# Swapping side chains on a minibinder for a crossover junction endodeoxyribonuclease

The surface this binder covers on its target, a crossover junction endodeoxyribonuclease, is a long helical face with strands and a loop alongside. Aromatic and other nonpolar side chains fill the middle, and charged and polar ones line the rim.

Target: MKTLQLVSPLPPSVNNYLNYKVSSNGRRKFVQAYPSEETKIYKSFFTDYVKDQMNEQEWEQPEKGKLVFVKIKFFLDRKRKDPNNFLKVPFDVFTEAGVYLDDDVALPVAERAYIDSQNPRLEFEIYEASNIGVFDGPKDLEDFKDKNCALCKKKPDHCTIFKRIIDNRVVQEFNLSNKECLARR

Starting binder, 63 residues: MSKRERKIKAMEAILKAFERILNYLKKRGFFSGDSKYNERKPARLKRILEKHRKLLESLKKRQ

Predicted complex (target, then binder):
């Protein structure tokens, strides 16, 4: 399994990554958000680092629509910090650096948290999901086809149910719990 | 503290944090091994650090 392994110091938290100013469009005043300097500098460095590591670890941007797991170990500098506050900024960088085409495929997986006051950081392990649509992998898909489609009048190539479940859609005609077709004829 | 001084201070803090993590990973042997990739990783990260250090120096000189 190809993986991309990355390390970052604790990024700016979501509570601190924006600053605010009062702006005007000539008719009224409104509050406008903008990135903090800490966020801009962090993103600049981490983007360069991620691109460098993508090349060194031979990470190829997944095909459009492939799900990507981003597994995270948190090394917090003290207790009582919310680890979720550290995810927004690095995940923005992963899109900007091209780890994946769009963040709609990025699935964060919190592995665990530690306290490391000496070296506070995030450790990432990034990898493509092995699923094929609703199936856990090629064997799960082949087992489904052998059990259901091989005995069915309608072939998978011409089956709208099959097209949907290969596209990772949950449909009423497919039992997700046991991976069986309920519409088999 | 002025907006400029806050920017410089933030840049120094962020760059120091990245340098600290790089040094920690080197010390743990995260880059060690027989692979040529492992031997070249510290030099590549050092170049990235130097790029951003130059940006910081440029900002300090604009008074």
């Amino acid at each position: 399994m190809k993986t991309l392994q990355l390390v970052s110091p604790l990024p700016p938290s979501v509570n601190n990554y924006l600053n605010y100013k009062v702006s005007s469009n000539g008719r009224r005043k409104f509050v406008q958000a903008y990135p903090s300097e800490e966020t801009k500098i962090y993103k600049s460095f981490f983007t360069d680092y991620v691109k460098d590591q993508m090349n060194e670890q031979e990470w190829e941007q997944p095909e459009k629509g492939k799900l990507v797991f981003v597994k995270i170990k948190f090394f917090l500098d003290r207790k009582r910090k919310d680890p979720n506050n550290f995810l927004k900024v690095p995940f923005d960088v992963f899109t900007e650096a091209g780890v994946y085409l769009d963040d709609d495929v990025a699935l964060p997986v919190a592995e665990r948290a530690y306290i490391d006051s000496q070296n506070p950081r995030l450790e990432f392990e990034i990898y493509e999901a092995s699923n094929i649509g609703v199936f856990d992998g090629p064997k799960d898909l082949e087992d489904f086809k052998d059990k259901n489609c091989a005995l069915c009048k309608k072939k998978p190539d011409h089956c709208t149910i099959f097209k949907r479940i290969i596209d990772n859609r949950v449909v009423q005609e497919f039992n997700l719990s046991n991976k069986e077709c309920l519409a088999r004829r | 503290m002025s907006k400029r001084e806050r920017k410089i201070k933030a840049m120094e803090a962020i760059l120091k944090a990245f340098e600290r993590i790089l040094n920690y990973l080197k010390k743990r042997g995260f880059f060690s091994g027989d692979s040529k990739y492992n031997e070249r990783k510290p030099a590549r990260l050092k170049r990235i650090l130097e790029k951003h250090r130059k940006l910081l120096e440029s900002l300090k000189k604009r008074q």

The binder's first helix runs from the target's E37 past F45 and P9 to R121, while its second lies along S44, D48 and D52. All structures and binding changes here are computed, with nothing measured in a lab. Each step modifies the best design so far and is compared with it.

## Step 1: K7->F

Predicted affinity is compromised by K7->F. In the first helix, K7 rests against the target's E37, and with phenylalanine there the binder has no reliable modelled position. A greasy ring is probably a poor neighbor for that acid. K7 stays.

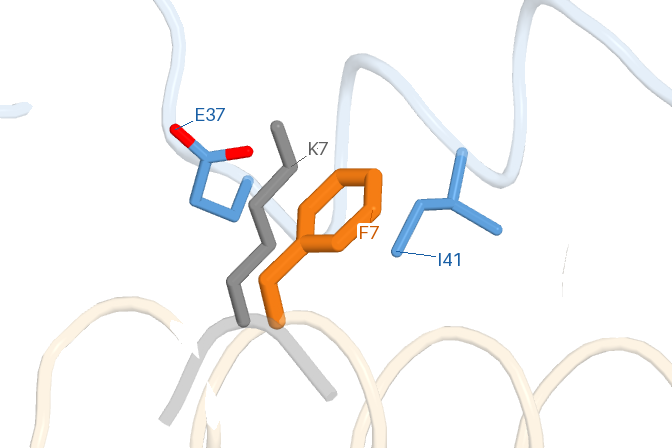
K7->F near the target's E37 and I41, with the old side chain gray, the new one orange and target residues blue. The close-ups each come from a single predicted structure, whose polar contacts are dashed; the description keeps to bonds found in a majority of the models.

## Step 2: Y24->F/Y37->Q

Together, Y24->F/Y37->Q increase the binder's predicted affinity. In the first helix, F24 lies against the target's N119 and R121 just as tyrosine did, so the hydroxyl seems dispensable. In the second, Y37 only grazed the target's E56, whereas glutamine's amide hydrogen-bonds to it. Either swap could be responsible, and both carry forward.

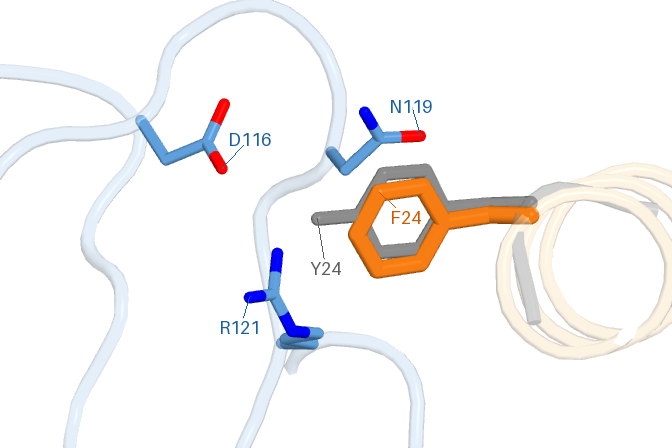
Y24->F beside the target's D116, N119 and R121.

## Step 3: I21->L

I21->L presumably makes the binder inferior to the best design so far. I21, in the first helix, nestles among the target's V7, P9, N119 and R121. Leucine trades N119 for S8. It is the same size but branches farther out, suggesting that shape matters here. I21 stays.

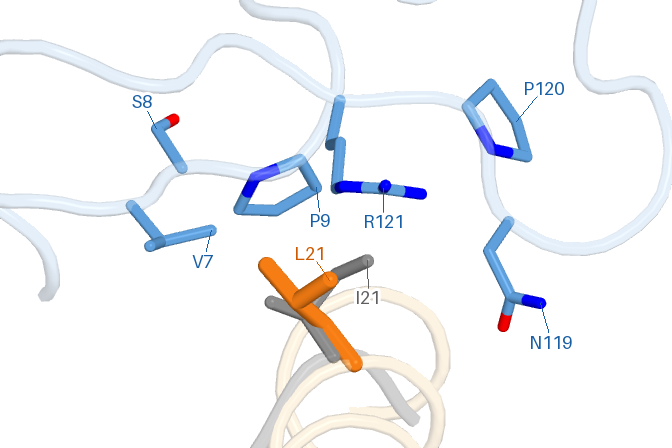
I21->L among the target's V7, S8, P9, N119, P120 and R121.

## Step 4: K7->F

If K7->F is applied to the updated binder, predicted binding goes down sharply. Lysine's contact with the target's E37 again gives way to an uncertain placement, consistent with this spot preferring a flexible, positive side chain. The swap is dropped.

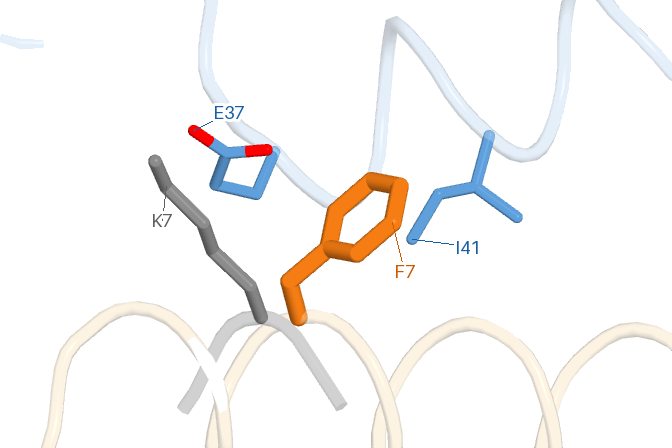
K7->F with the target's E37 and I41.

## Step 5: A10->T/R44->D

Predicted affinity is essentially unaltered by A10->T/R44->D. In the first helix, threonine touches the target's E38 and I41, where alanine touched E37 and E38. In the second, R44 formed salt bridges with the target's D52 and E56, and aspartate puts a like charge beside them.

That looks costly, so either T10 compensates or the bridges are worth little. Neither swap is kept.

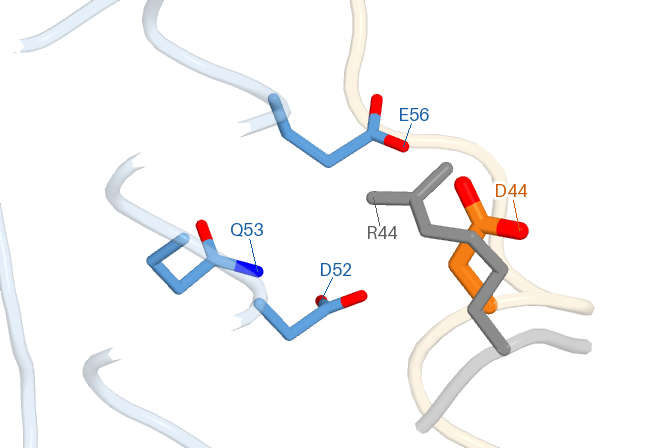
R44->D facing the target's D52, Q53 and E56.

## Step 6: H52->V

The H52->V swap decreases predicted affinity. From the second helix, H52 hydrogen-bonds to the target's S44 and also touches F45 and D48. Valine retains only F45, and the binder's R44 loses its bridge to E56. The site likely needs histidine's reach and polarity, so H52 stays.

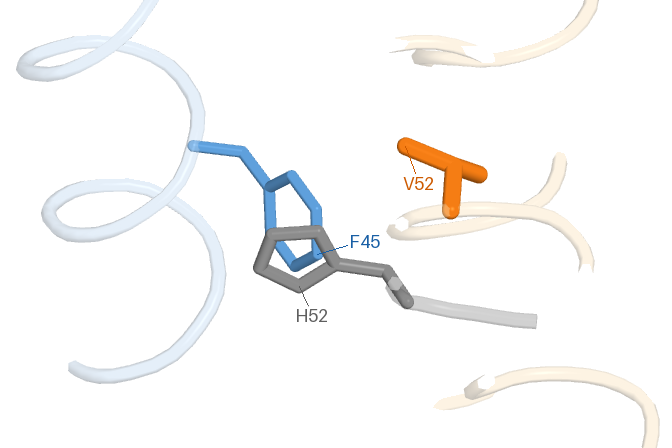
H52->V by the target's F45, with the old binder laid onto the new pose.

## Step 7: F18->N

F18->N is expected to make a far inferior binder. F18 projects from the first helix into a hydrophobic cluster formed by the target's P9, Y42, F45 and F46. With asparagine, no dependable pose emerges, plausibly because a small polar amide cannot fill that space. F18 stays.

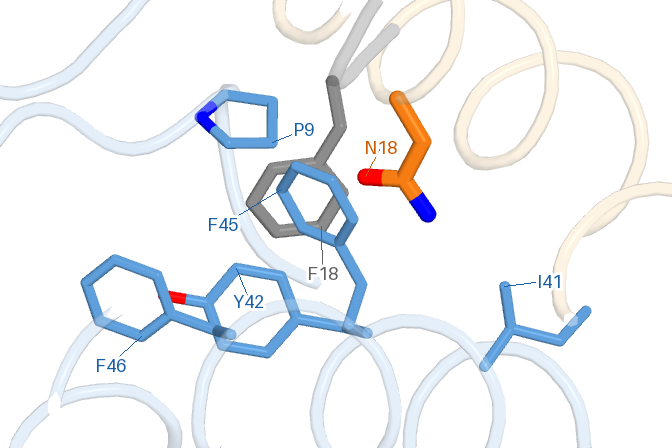
F18->N amid the target's P9, I41, Y42, F45 and F46.

## Step 8: K41->D

With K41->D applied, predicted binding goes down. K41, in the second helix, forms a salt bridge with the target's E56. Aspartate replaces that attraction with a nearby negative charge, and repulsion is the likely cost. The swap is discarded.

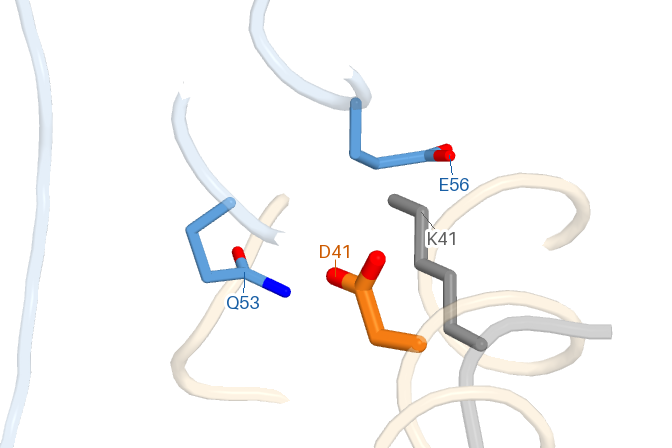
K41->D near the target's Q53 and E56.

## Step 9: I21->F

Predicted affinity is badly compromised by I21->F. Isoleucine's fit among the target's V7, P9, N119 and R121 is replaced by a binder that cannot be placed with confidence. Together with the leucine result, this suggests a niche particular about both shape and bulk. I21 stays.

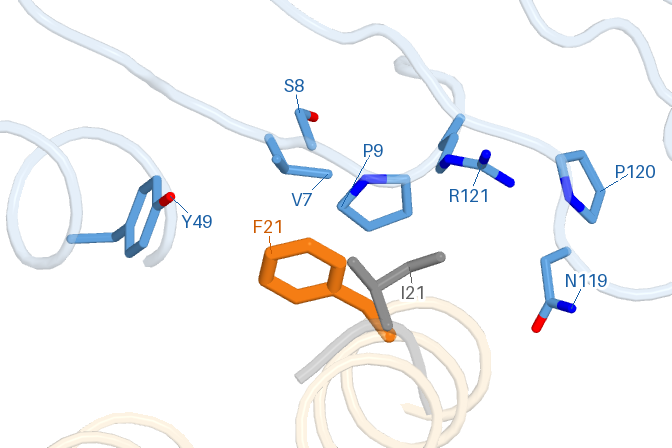
I21->F with the target's V7, S8, P9, Y49, N119, P120 and R121.

## Step 10: K41->N

The K41->N swap increases predicted affinity. Asparagine gives up the salt bridge to the target's E56 and hydrogen-bonds to Q53. Elsewhere, the binder's R28 pairs with E123, and its F31 gains contact with Q5 and L6.

Aspartate is similar in size, so asparagine's advantage probably lies in an uncharged amide that can sit comfortably near acids. N41 carries forward.

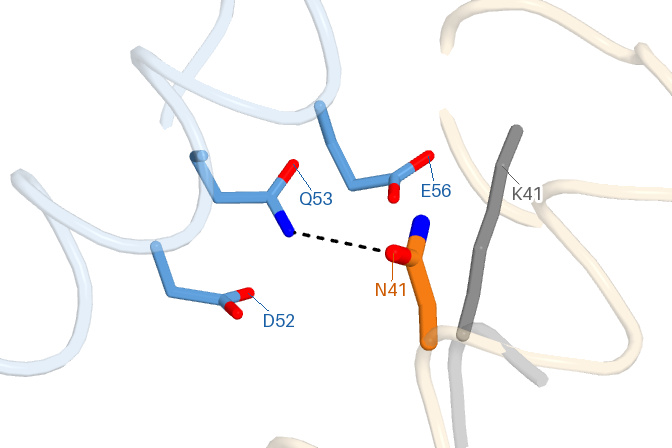
K41->N alongside the target's D52, Q53 and E56.

## Step 11: F18->W/R44->F

F18->W/R44->F presumably leaves the binder far behind the best design so far. Tryptophan loses the target's Y42 and reaches S8 and Y49. F44 lies against the acidic D48 and D52 without arginine's salt bridges, and the binder's H52 loses its bond to S44.

An oversized ring in the core or a nonpolar one among acids could be to blame. Both swaps are dropped.

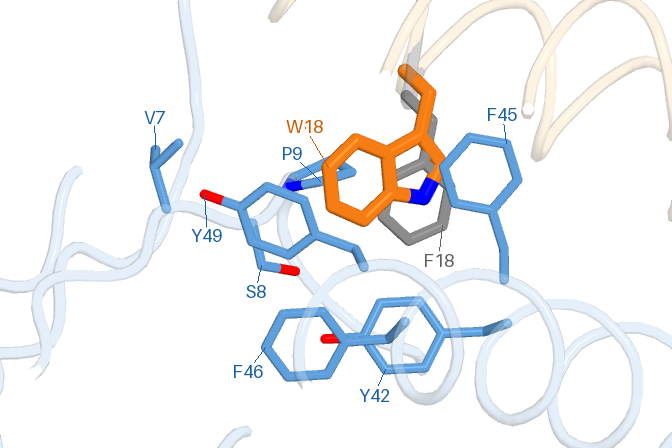
F18->W among the target's V7, S8, P9, Y42, F45, F46 and Y49.

## Step 12: L25->F

If L25->F is applied, predicted binding falls steeply. L25, in the first helix, leans on the target's V7. Phenylalanine keeps that contact and adds R121, while the binder's R28 loses its bridge to E123. The larger ring may crowd the strands. L25 stays.

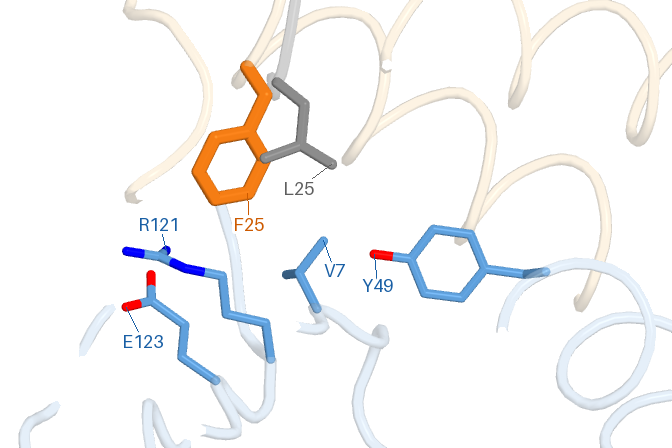
L25->F near the target's V7, Y49, R121 and E123.

## Step 13: F31->A/L49->M

Predicted affinity is about the same with F31->A/L49->M. From the binder's loop, F31 covers the target's Q5, L6, V7 and E123, while alanine reaches only Q5. In the second helix, methionine touches the target's F45 as leucine did. The loop's ring may contribute little, unless M49 offsets its loss. Neither swap is kept.

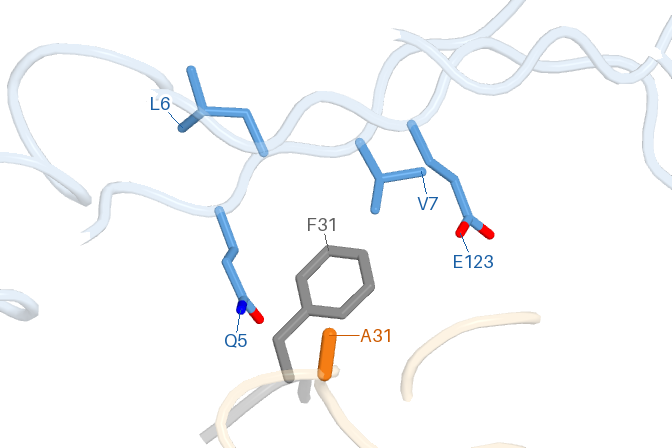
F31->A over the target's Q5, L6, V7 and E123.

## Step 14: M11->L

The M11->L swap greatly decreases predicted affinity. Both side chains reach from the first helix to the target's I41, so local contacts don't explain the drop. Far away, the binder's R28 and F31 lose contacts with the strands, hinting that branched leucine seats the helix differently. M11 stays.

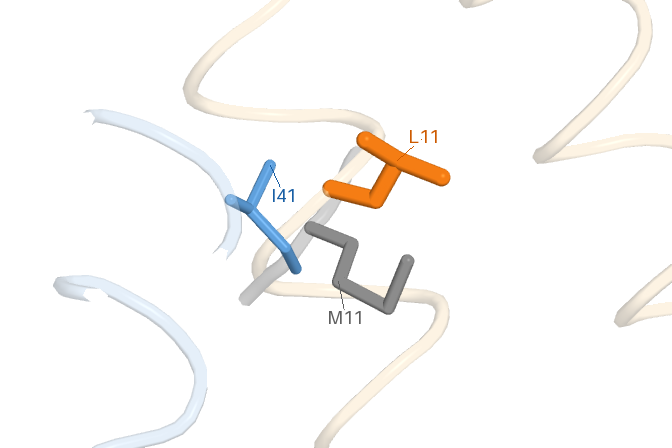
M11->L against the target's I41.

## Step 15: K51->E

K51->E is expected to make the binder much weaker than the best design so far. K51, in the second helix, forms a salt bridge with the target's D48. Glutamate finds no lasting partner, and the binder's R28 also parts from E123. Reversing the charge opposite an acid is the likely problem. K51 stays.

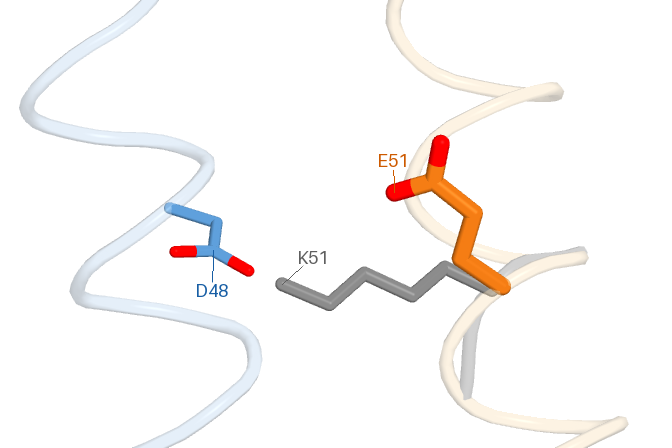
K51->E opposite the target's D48.

## Step 16: R44->S

With R44->S applied, predicted binding goes up. Serine replaces arginine's bridges to the target's D52 and E56 with a hydrogen bond to D52. The binder's R40 now meets E56 and its F30 meets E123, though R28 loses its bridge and F31 some contacts.

A small polar residue may leave neighbors room to engage the acids, which would also fit the little change seen with A10->T/R44->D. The swap is kept.

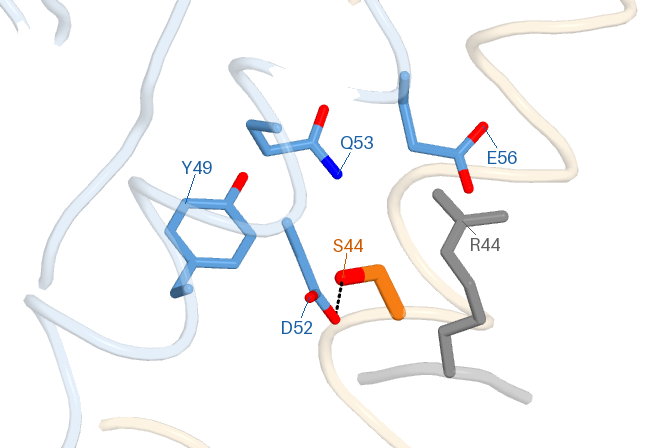
R44->S with the target's Y49, D52, Q53 and E56.

## The resulting design

The best design overall carries Y24->F/Y37->Q/K41->N/R44->S. It is predicted to bind far better than the start, with a confidently modelled interface.

Final binder: MSKRERKIKAMEAILKAFERILNFLKKRGFFSGDSKQNERNPASLKRILEKHRKLLESLKKRQ

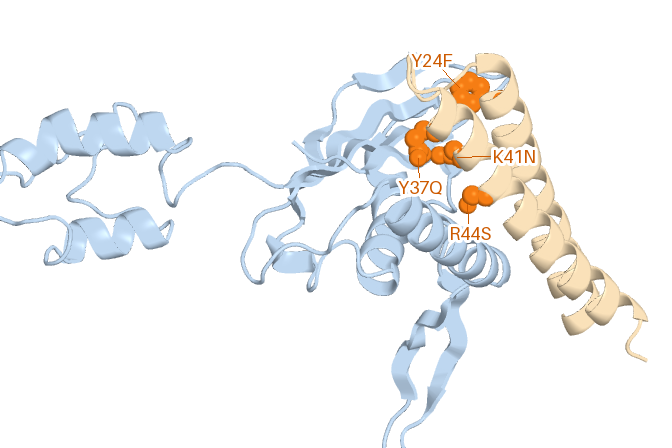
The final complex, with the target pale blue, the binder pale orange and side chains that differ from the start as orange spheres.

## What this target wants

The predictions favor a closely fitted hydrophobic face on the binder's first helix: methionine at 11 against the target's I41, phenylalanine at 18 in the cluster around F45, isoleucine at 21 by V7 and P9, and leucine at 25 on V7. Phenylalanine at 24 suits N119 and R121, though it was never tested alone.

Around the rim, they favor the binder's K7 by E37, K51 paired with D48, and a hydrogen-bonding H52 near the target's S44 and D48. At binder positions 41 and 44, small neutral polar side chains do best, with asparagine bonding to Y49 and Q53 and serine to D52. The binder's R40 and R47 supply salt bridges to E56 and D52, and its Q37 ends up against Q57.

The predictions argue against extra bulk at binder positions 21 and 25, a small polar residue at 18, phenylalanine at 7, valine at 52 and acids at 41 or 51. Even conservative swaps to leucine at 11 and 21 are predicted to weaken binding.